# Nanobody mutations against an HNH endonuclease signature motif containing protein from Paenibacillaceae

Target sequence: MVKRDRNKYYDENRRNKKAAAFYHSKEWISIRLTAMIRDNYLCQNCLDVKRFVNADVVDHTLPISLRWDLRLTLNNLRSLCHACHNAKTAEDKRRYE

Starting nanobody, numbered sequentially along the chain: QVQLQESGGGLVQPGGSLRLSCAASGSTFNILSMGWYRQDPGKGRELVALIFDSGITNYAGSVKGRFTISRDNAKNTVYLEMSSLKPEDTAVYYCNAVKLGSPTSAEAFWGQGTQVTVSS

Predicted starting complex, target first:
Amino acid sequence: MVKRDRNKYYDENRRNKKAAAFYHSKEWISIRLTAMIRDNYLCQNCLDVKRFVNADVVDHTLPISLRWDLRLTLNNLRSLCHACHNAKTAEDKRRYE
Amino acid sequence: QVQLQESGGGLVQPGGSLRLSCAASGSTFNILSMGWYRQDPGKGRELVALIFDSGITNYAGSVKGRFTISRDNAKNTVYLEMSSLKPEDTAVYYCNAVKLGSPTSAEAFWGQGTQVTVSS
């Protein structure tokens, strides 16, 4: 019990550090701007319902914790406002956890 | 600043091929990626292909398997080899470069565009 819990803690911490390093990388800075330009700086979920709302973040459709290989794949990137991103984050937890 | 010069556009028949080139000049230090966009009149701009200085590439689904992007980092030049061209590929093609502006931000630069027309 204790040993298993400690291993889960170290694995989660290592993944968090890997993700943080990625989001500070030159590659991320570049592809984030590219995705925003592609998306006309608009939240794509709001645009789907004919609302024009500025995007705040670029979201990985398949989270990088599931598909690290798709972290720099534009088809896996989508510009969202904070509200849509928060909703998507909650749905990801239900779908993949 | 970064200046981008495109070449290689033109008129071709369906099924034909073209090679676009784009050379970056000026302040080319810290160019992180280069790519191609295309735009028809009255339509939105579409990302066609992207290449990082590392060689990692991205393609629009509509061109995957037909177009190939490549980069000569020493010349700061990007190429788009277009094959099996379709009338739907007709557009103005714009070269794009993304340069690191600060440790946390990037800036995009654009060419003036080159016309590609696929028509019988």

All structures and effects described here are computed predictions, and none has been confirmed by experiment.

## CDR3 and the target surface around L33

The first candidate carries G101->R in CDR3, where the original glycine has no steady contact with the target. The prediction marks it as probably a better binder. The arginine forms no lasting contact either, so the interface does not explain the gain. An effect on the shape of the loop is possible, since arginine allows fewer backbone conformations than glycine. This candidate becomes the reference, the design on which further mutations are made and against which they are judged.

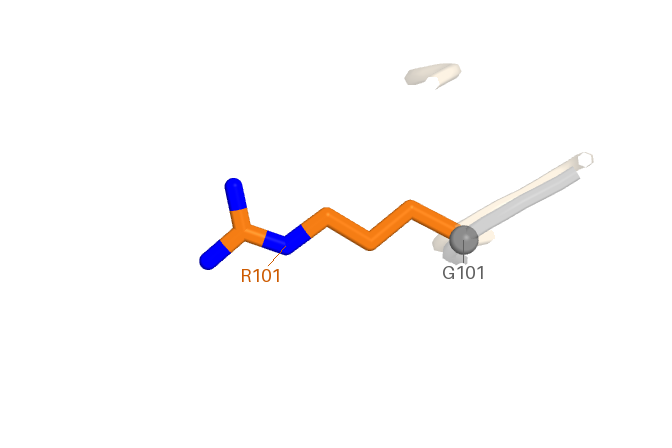
Close-up of G101->R with the old side chain in gray and the new one in orange; target residues, blue in the close-ups, are too distant to appear here. Throughout, dashed lines are the polar contacts of just the one model drawn; a bond that most other predictions lack is treated as absent in the text.

The mutation A108->P replaces a CDR3 alanine that only grazes target L33 and I37. Our model estimates that it leaves binding about the same. The proline rests against both residues, and binder V98 also picks up a contact with target L33. This extra nonpolar packing apparently adds little, and the reference keeps A108.

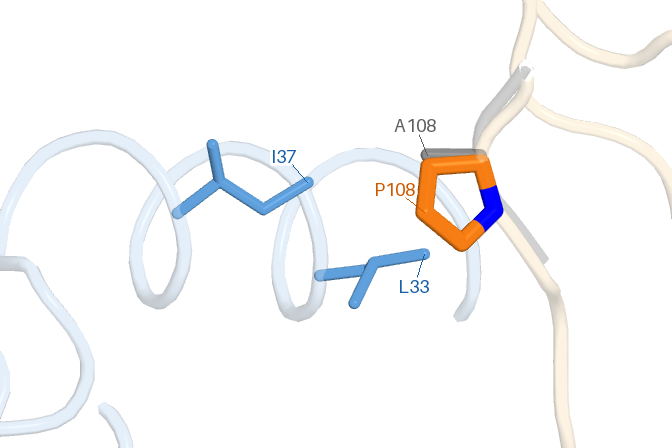
A108->P with target L33 and I37.

Next door, E107->L removes a glutamate that has only marginal contact with target L33. Introduced into the reference, it produces a large loss in predicted binding and is discarded. The leucine is just as marginal against L33, so the contacts do not account for the loss. The glutamate's charge or polarity may matter to the loop itself.

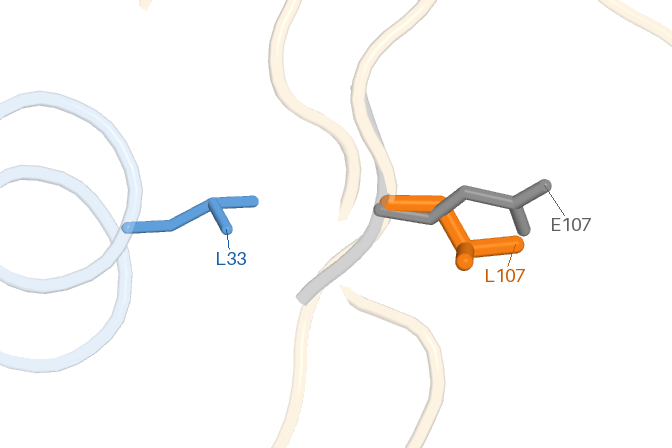
E107->L with target L33.

A108->F puts an aromatic ring in place of the alanine at the edge of target L33 and I37. This candidate is predicted to be a much worse binder and is set aside. The model cannot place it on the target with confidence, so no new contacts can be assigned. A position that accommodates alanine or proline may have too little room for phenylalanine.

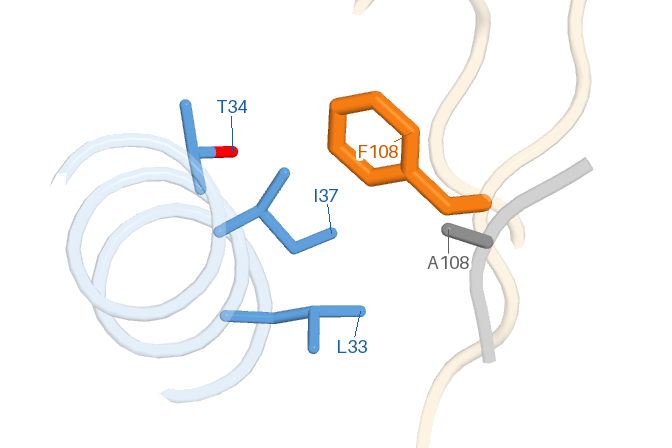
A108->F with target L33, T34 and I37.

S105->W changes a CDR3 serine that lightly brushes target I29. By our model's estimate, it diminishes binding. Despite its size, the tryptophan does no more than brush I29, while binder N58 gains a contact with target T73 elsewhere. The ring seems to add bulk without finding a surface to cover, although the contacts show no clear cause for the decline. S105 is retained.

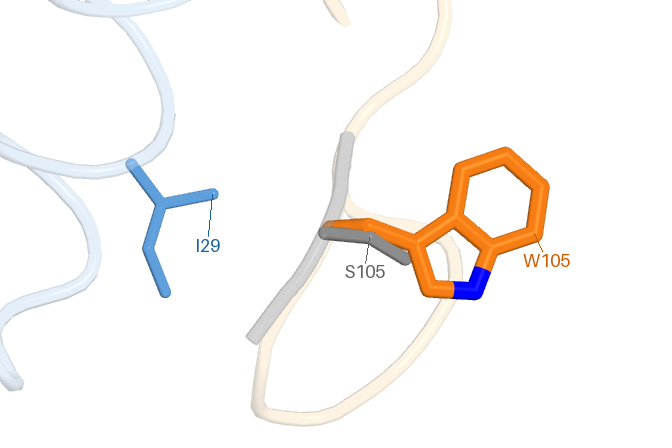
S105->W with target I29.

## The CDR loops along the target helix and the L72–L74 loop

In CDR1, L32->S replaces a binder leucine that lies against target K26 and S30. Made in the reference, it yields a predicted gain in binding. The serine makes only slight contact with those two residues, and binder A106 now packs against target L33. A small polar side chain may suit these polar neighbors better than leucine does, perhaps letting CDR3 settle against the helix. The reference now carries G101->R/L32->S.

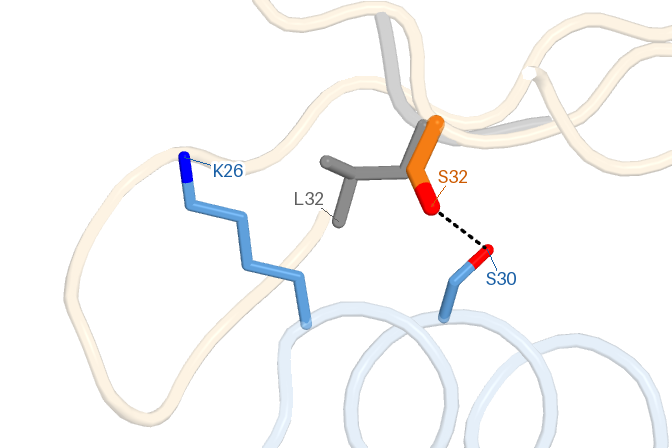
L32->S with target K26 and S30.

F52->S removes the CDR2 ring that sits against target E27, I31 and L72. The result is probably a far weaker binder, according to the prediction. No reliable binding pose emerges for this candidate. The phenylalanine spans the target helix and the neighboring loop, and serine is presumably too small and polar to cover the hydrophobic surface of I31 and L72. F52 stays in the reference.

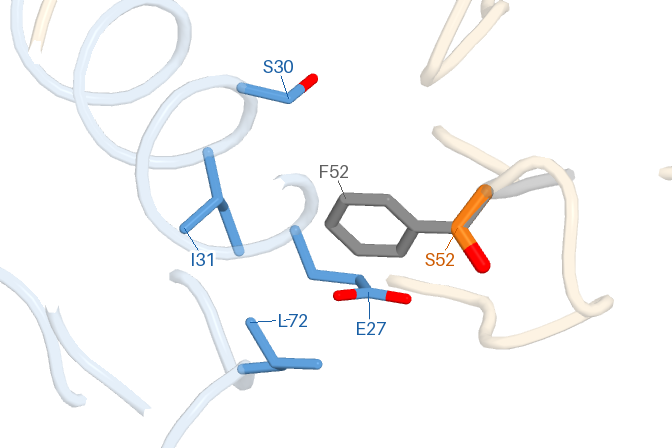
F52->S, laid onto the pose of the earlier design, with target E27, S30, I31 and L72.

A108->F is now tested in the background containing S32, where the alanine still only grazes target L33 and I37. Our model estimates that it weakens binding. This time the ring is seen against target L33, T34 and I37. Binder D53 gains a salt bridge with target K26, and binder I56 meets target L72. However, binder L50, N58 and A106 lose their packing against target I31, L74 and L33, respectively. The ring appears to fit only by shifting the rest of the interface, in keeping with limited room at this position. The mutation is not kept.

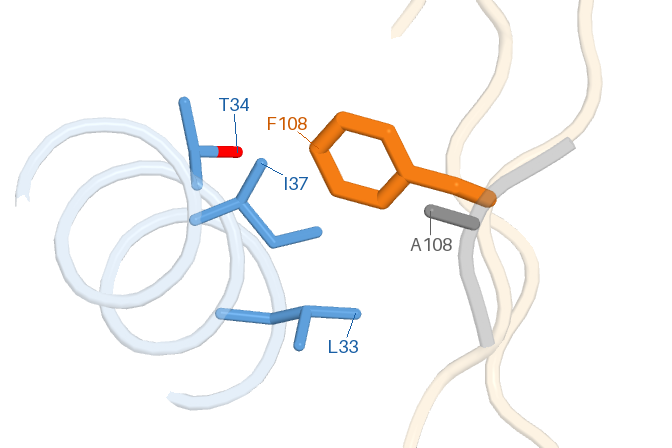
A108->F with target L33, T34 and I37.

L50->Y changes a CDR2 leucine that contacts target I31. Placed in the reference, it causes a loss in modelled binding. The tyrosine nevertheless forms hydrogen bonds to target S30 and T34 and packs against I31, T34 and L74, and the salt bridge between binder D53 and target K26 appears again. These additions do not explain the loss. Fitting a larger side chain and burying its hydroxyl may cost more than the new interactions return. L50 remains.

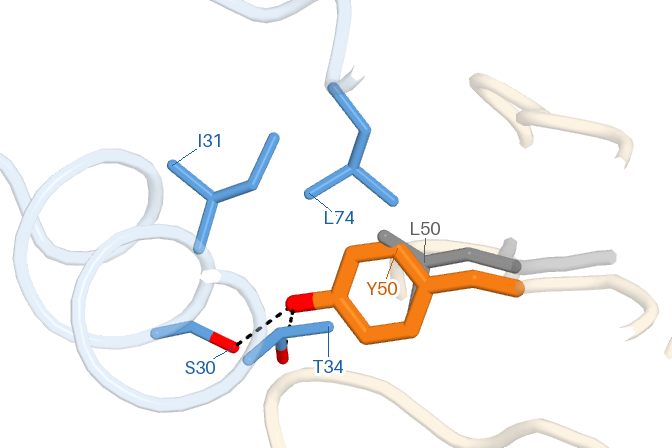
L50->Y with target S30, I31, T34 and L74.

S33->I replaces a CDR1 serine that forms a hydrogen bond to target S30. The model points to this candidate as a probable improvement in binding. The isoleucine trades that bond for packing against target S30 and I31, while binder L50 loses its own contact with I31. Nonpolar coverage of this part of the helix is likely worth more than the hydrogen bond. The salt bridge from binder D53 to target K26 also forms, but its presence in two rejected candidates suggests that it is not enough by itself. The reference becomes G101->R/L32->S/S33->I.

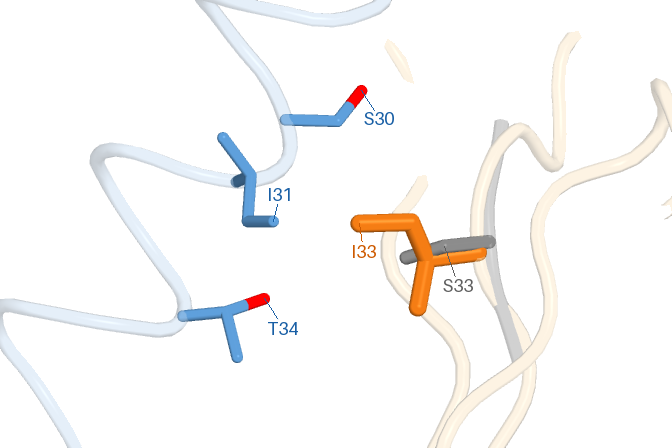
S33->I with target S30, I31 and T34.

N58->F alters a CDR2 asparagine that hydrogen-bonds to the backbone of target L72 and L74 and rests against T73. Our model estimates that the mutation reduces binding. The phenylalanine keeps only a faint contact with T73, and its ring cannot make the hydrogen bonds. Although this target loop carries two leucines, it offers polar backbone groups to position 58, which probably explains the preference for an amide. The reference keeps N58.

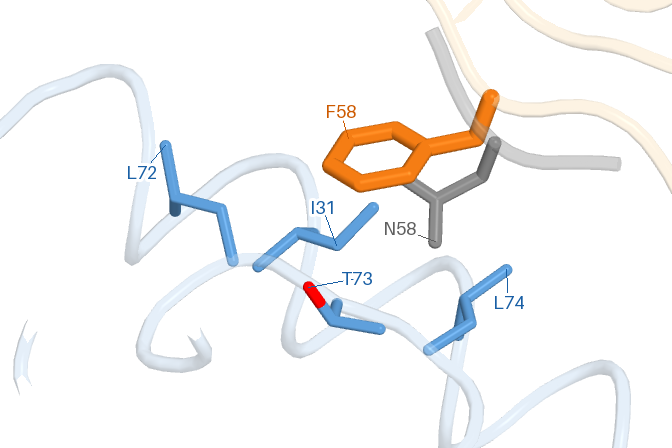
N58->F with target I31, L72, T73 and L74.

## CDR3 and CDR1 along the helix from H24 to T34

V98->I enlarges a CDR3 valine that lies against target S30. Introduced into the reference, it produces no net change in predicted binding. The isoleucine keeps the S30 contact and extends to target L33. As with proline at position 108, additional contact with L33 brings no evident benefit, and valine seems large enough already. The mutation is not carried forward.

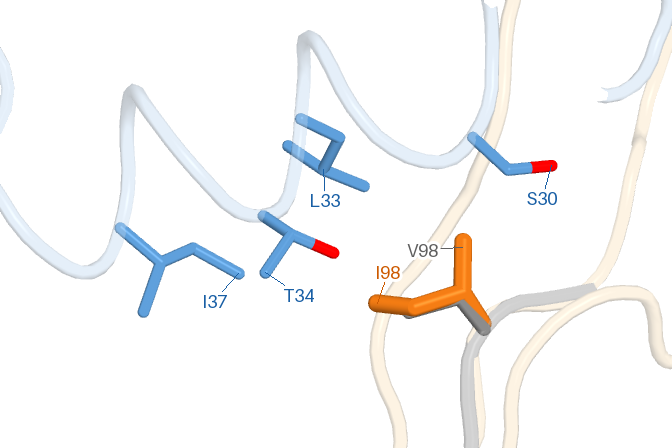
V98->I with target S30, L33, T34 and I37.

A106->W replaces the CDR3 alanine that has packed against target L33 since L32->S was adopted. The candidate is expected to be a much poorer binder, and it is dropped. Its position on the target becomes too uncertain for contacts to be described. Because even alanine reaches the helix from here, a tryptophan probably cannot fit without displacing the loop.

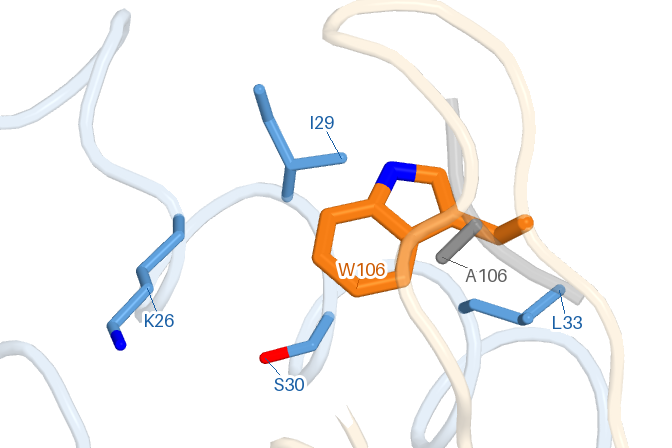
A106->W with target K26, I29, S30 and L33.

I33->V shortens by one carbon the CDR1 isoleucine that covers target S30 and I31. Our model estimates that this lowers binding. The valine only skims target S30 and T34 and no longer packs against I31. Binder D53 also ceases to lie near the like-charged target E27, but any relief of repulsion does not offset the loss. Taken with the serine result, this suggests that the position needs a nonpolar side chain long enough to reach I31. I33 is retained.

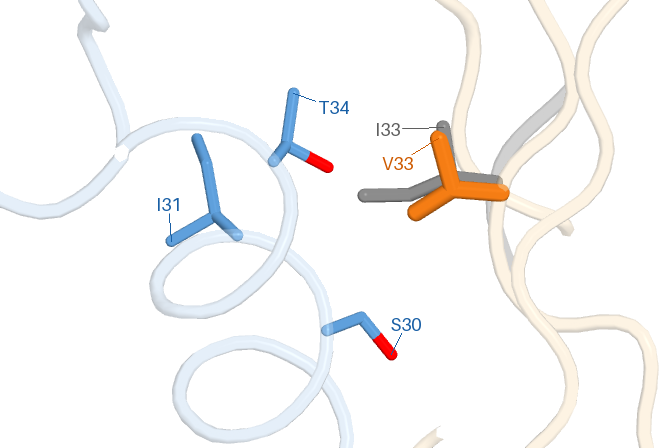
I33->V with target S30, I31 and T34.

T104->I changes a CDR3 threonine that makes glancing contact with target I29. In the reference background, it brings neither a gain nor a loss in computed binding. The isoleucine engages I29 no more closely than threonine does. Its greater hydrophobicity presumably goes unused at the rim of the interface, and the reference is unchanged.

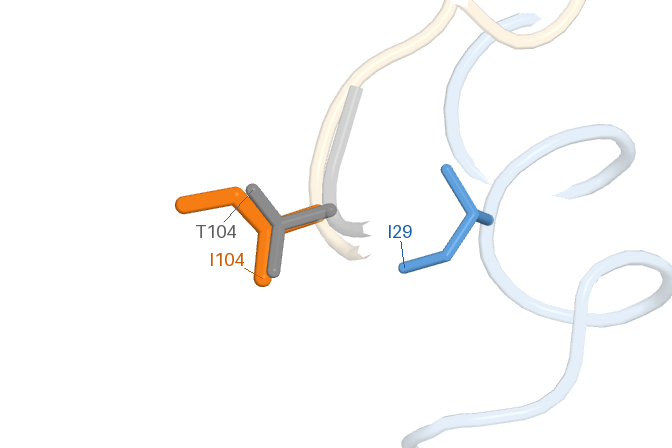
T104->I with target I29.

T104->L tests leucine in place of the same threonine beside target I29. The prediction indicates a probably neutral change. The backbone of the new residue forms a hydrogen bond to target R32, an interaction that does not use the leucine side chain and brings no detectable advantage. With threonine, isoleucine and leucine performing alike, the position appears tolerant. T104 stays.

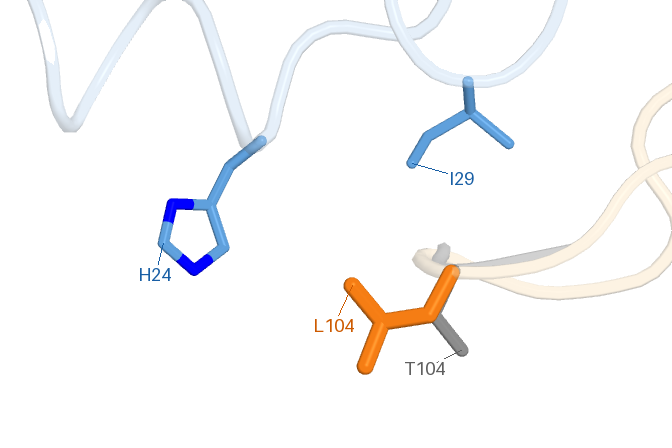
T104->L with target H24 and I29.

V98->S puts a smaller, polar residue in place of the valine against target S30. In our model's estimate, binding declines. The serine is left with only tenuous contact to target S30 and L33. Since isoleucine is tolerated and serine is not, the position likely needs enough nonpolar bulk to fill the space against the helix. The reference keeps V98.

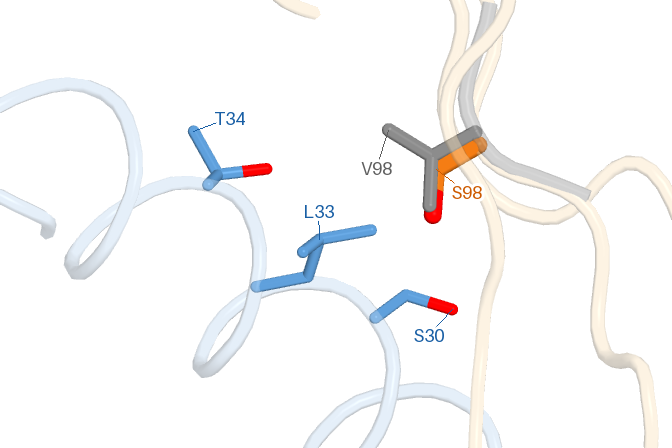
V98->S with target S30, L33 and T34.

P103->L replaces a CDR3 proline that lies at the fringe of target H24 and I29. Added to the reference, it leaves predicted binding essentially unchanged. The leucine remains just as peripheral to both residues, which suggests that neither side chain contributes much to the interface. The mutation is not adopted.

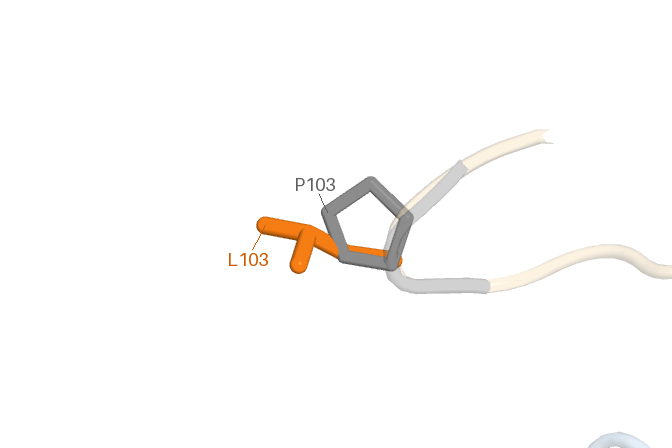
Close-up of P103->L, with no target residue near enough to be drawn.

## The interface as a whole

The best design carries G101->R/L32->S/S33->I. It is predicted to bind far better than the starting nanobody, and its interface is modelled with confidence. In this complex, binder S32 forms a hydrogen bond to target S30, the residue that binder S33 bonded to at the start.

Final nanobody sequence: QVQLQESGGGLVQPGGSLRLSCAASGSTFNISIMGWYRQDPGKGRELVALIFDSGITNYAGSVKGRFTISRDNAKNTVYLEMSSLKPEDTAVYYCNAVKLRSPTSAEAFWGQGTQVTVSS

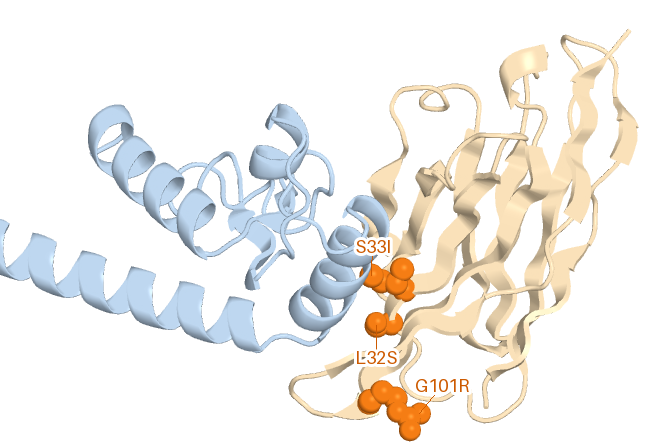
The whole final complex, with the target in pale blue, the binder in pale orange and the side chains that differ from the start as orange spheres.

The predictions favor a binder that covers the target helix from K26 to I37 and also engages the L72–L74 loop. Binder positions 33, 52, 58 and 98 carry much of this interface. Position 33 does best with isoleucine reaching target I31, and position 52 with its aromatic ring across I31 and L72. Position 58 favors an amide that can bond to the loop backbone, and position 98 a branched nonpolar side chain, valine or isoleucine, against target S30.

Around this core, the predictions prefer serine to leucine at binder position 32, and leucine to tyrosine at position 50. They also favor R101 and E107, for reasons the contacts leave open, while positions 103 and 104 tolerate the substitutions tested. Binder L47, L100 and W110 pack against target L74, K26 and I29, and I37, respectively, and binder D53 pairs with target K26, but these four positions remain untested.

The changes to avoid, as far as the predictions go, are shrinking the side chains at binder positions 33, 52 and 98, removing the glutamate at 107, and introducing aromatic rings at 50, 58, 105, 106 or 108. Alanine suffices at 106 and 108, where CDR3 approaches target L33. Extra contacts alone do not improve predicted binding to this target, and the modelled interface favors side chains that fit the available space without disturbing their neighbors.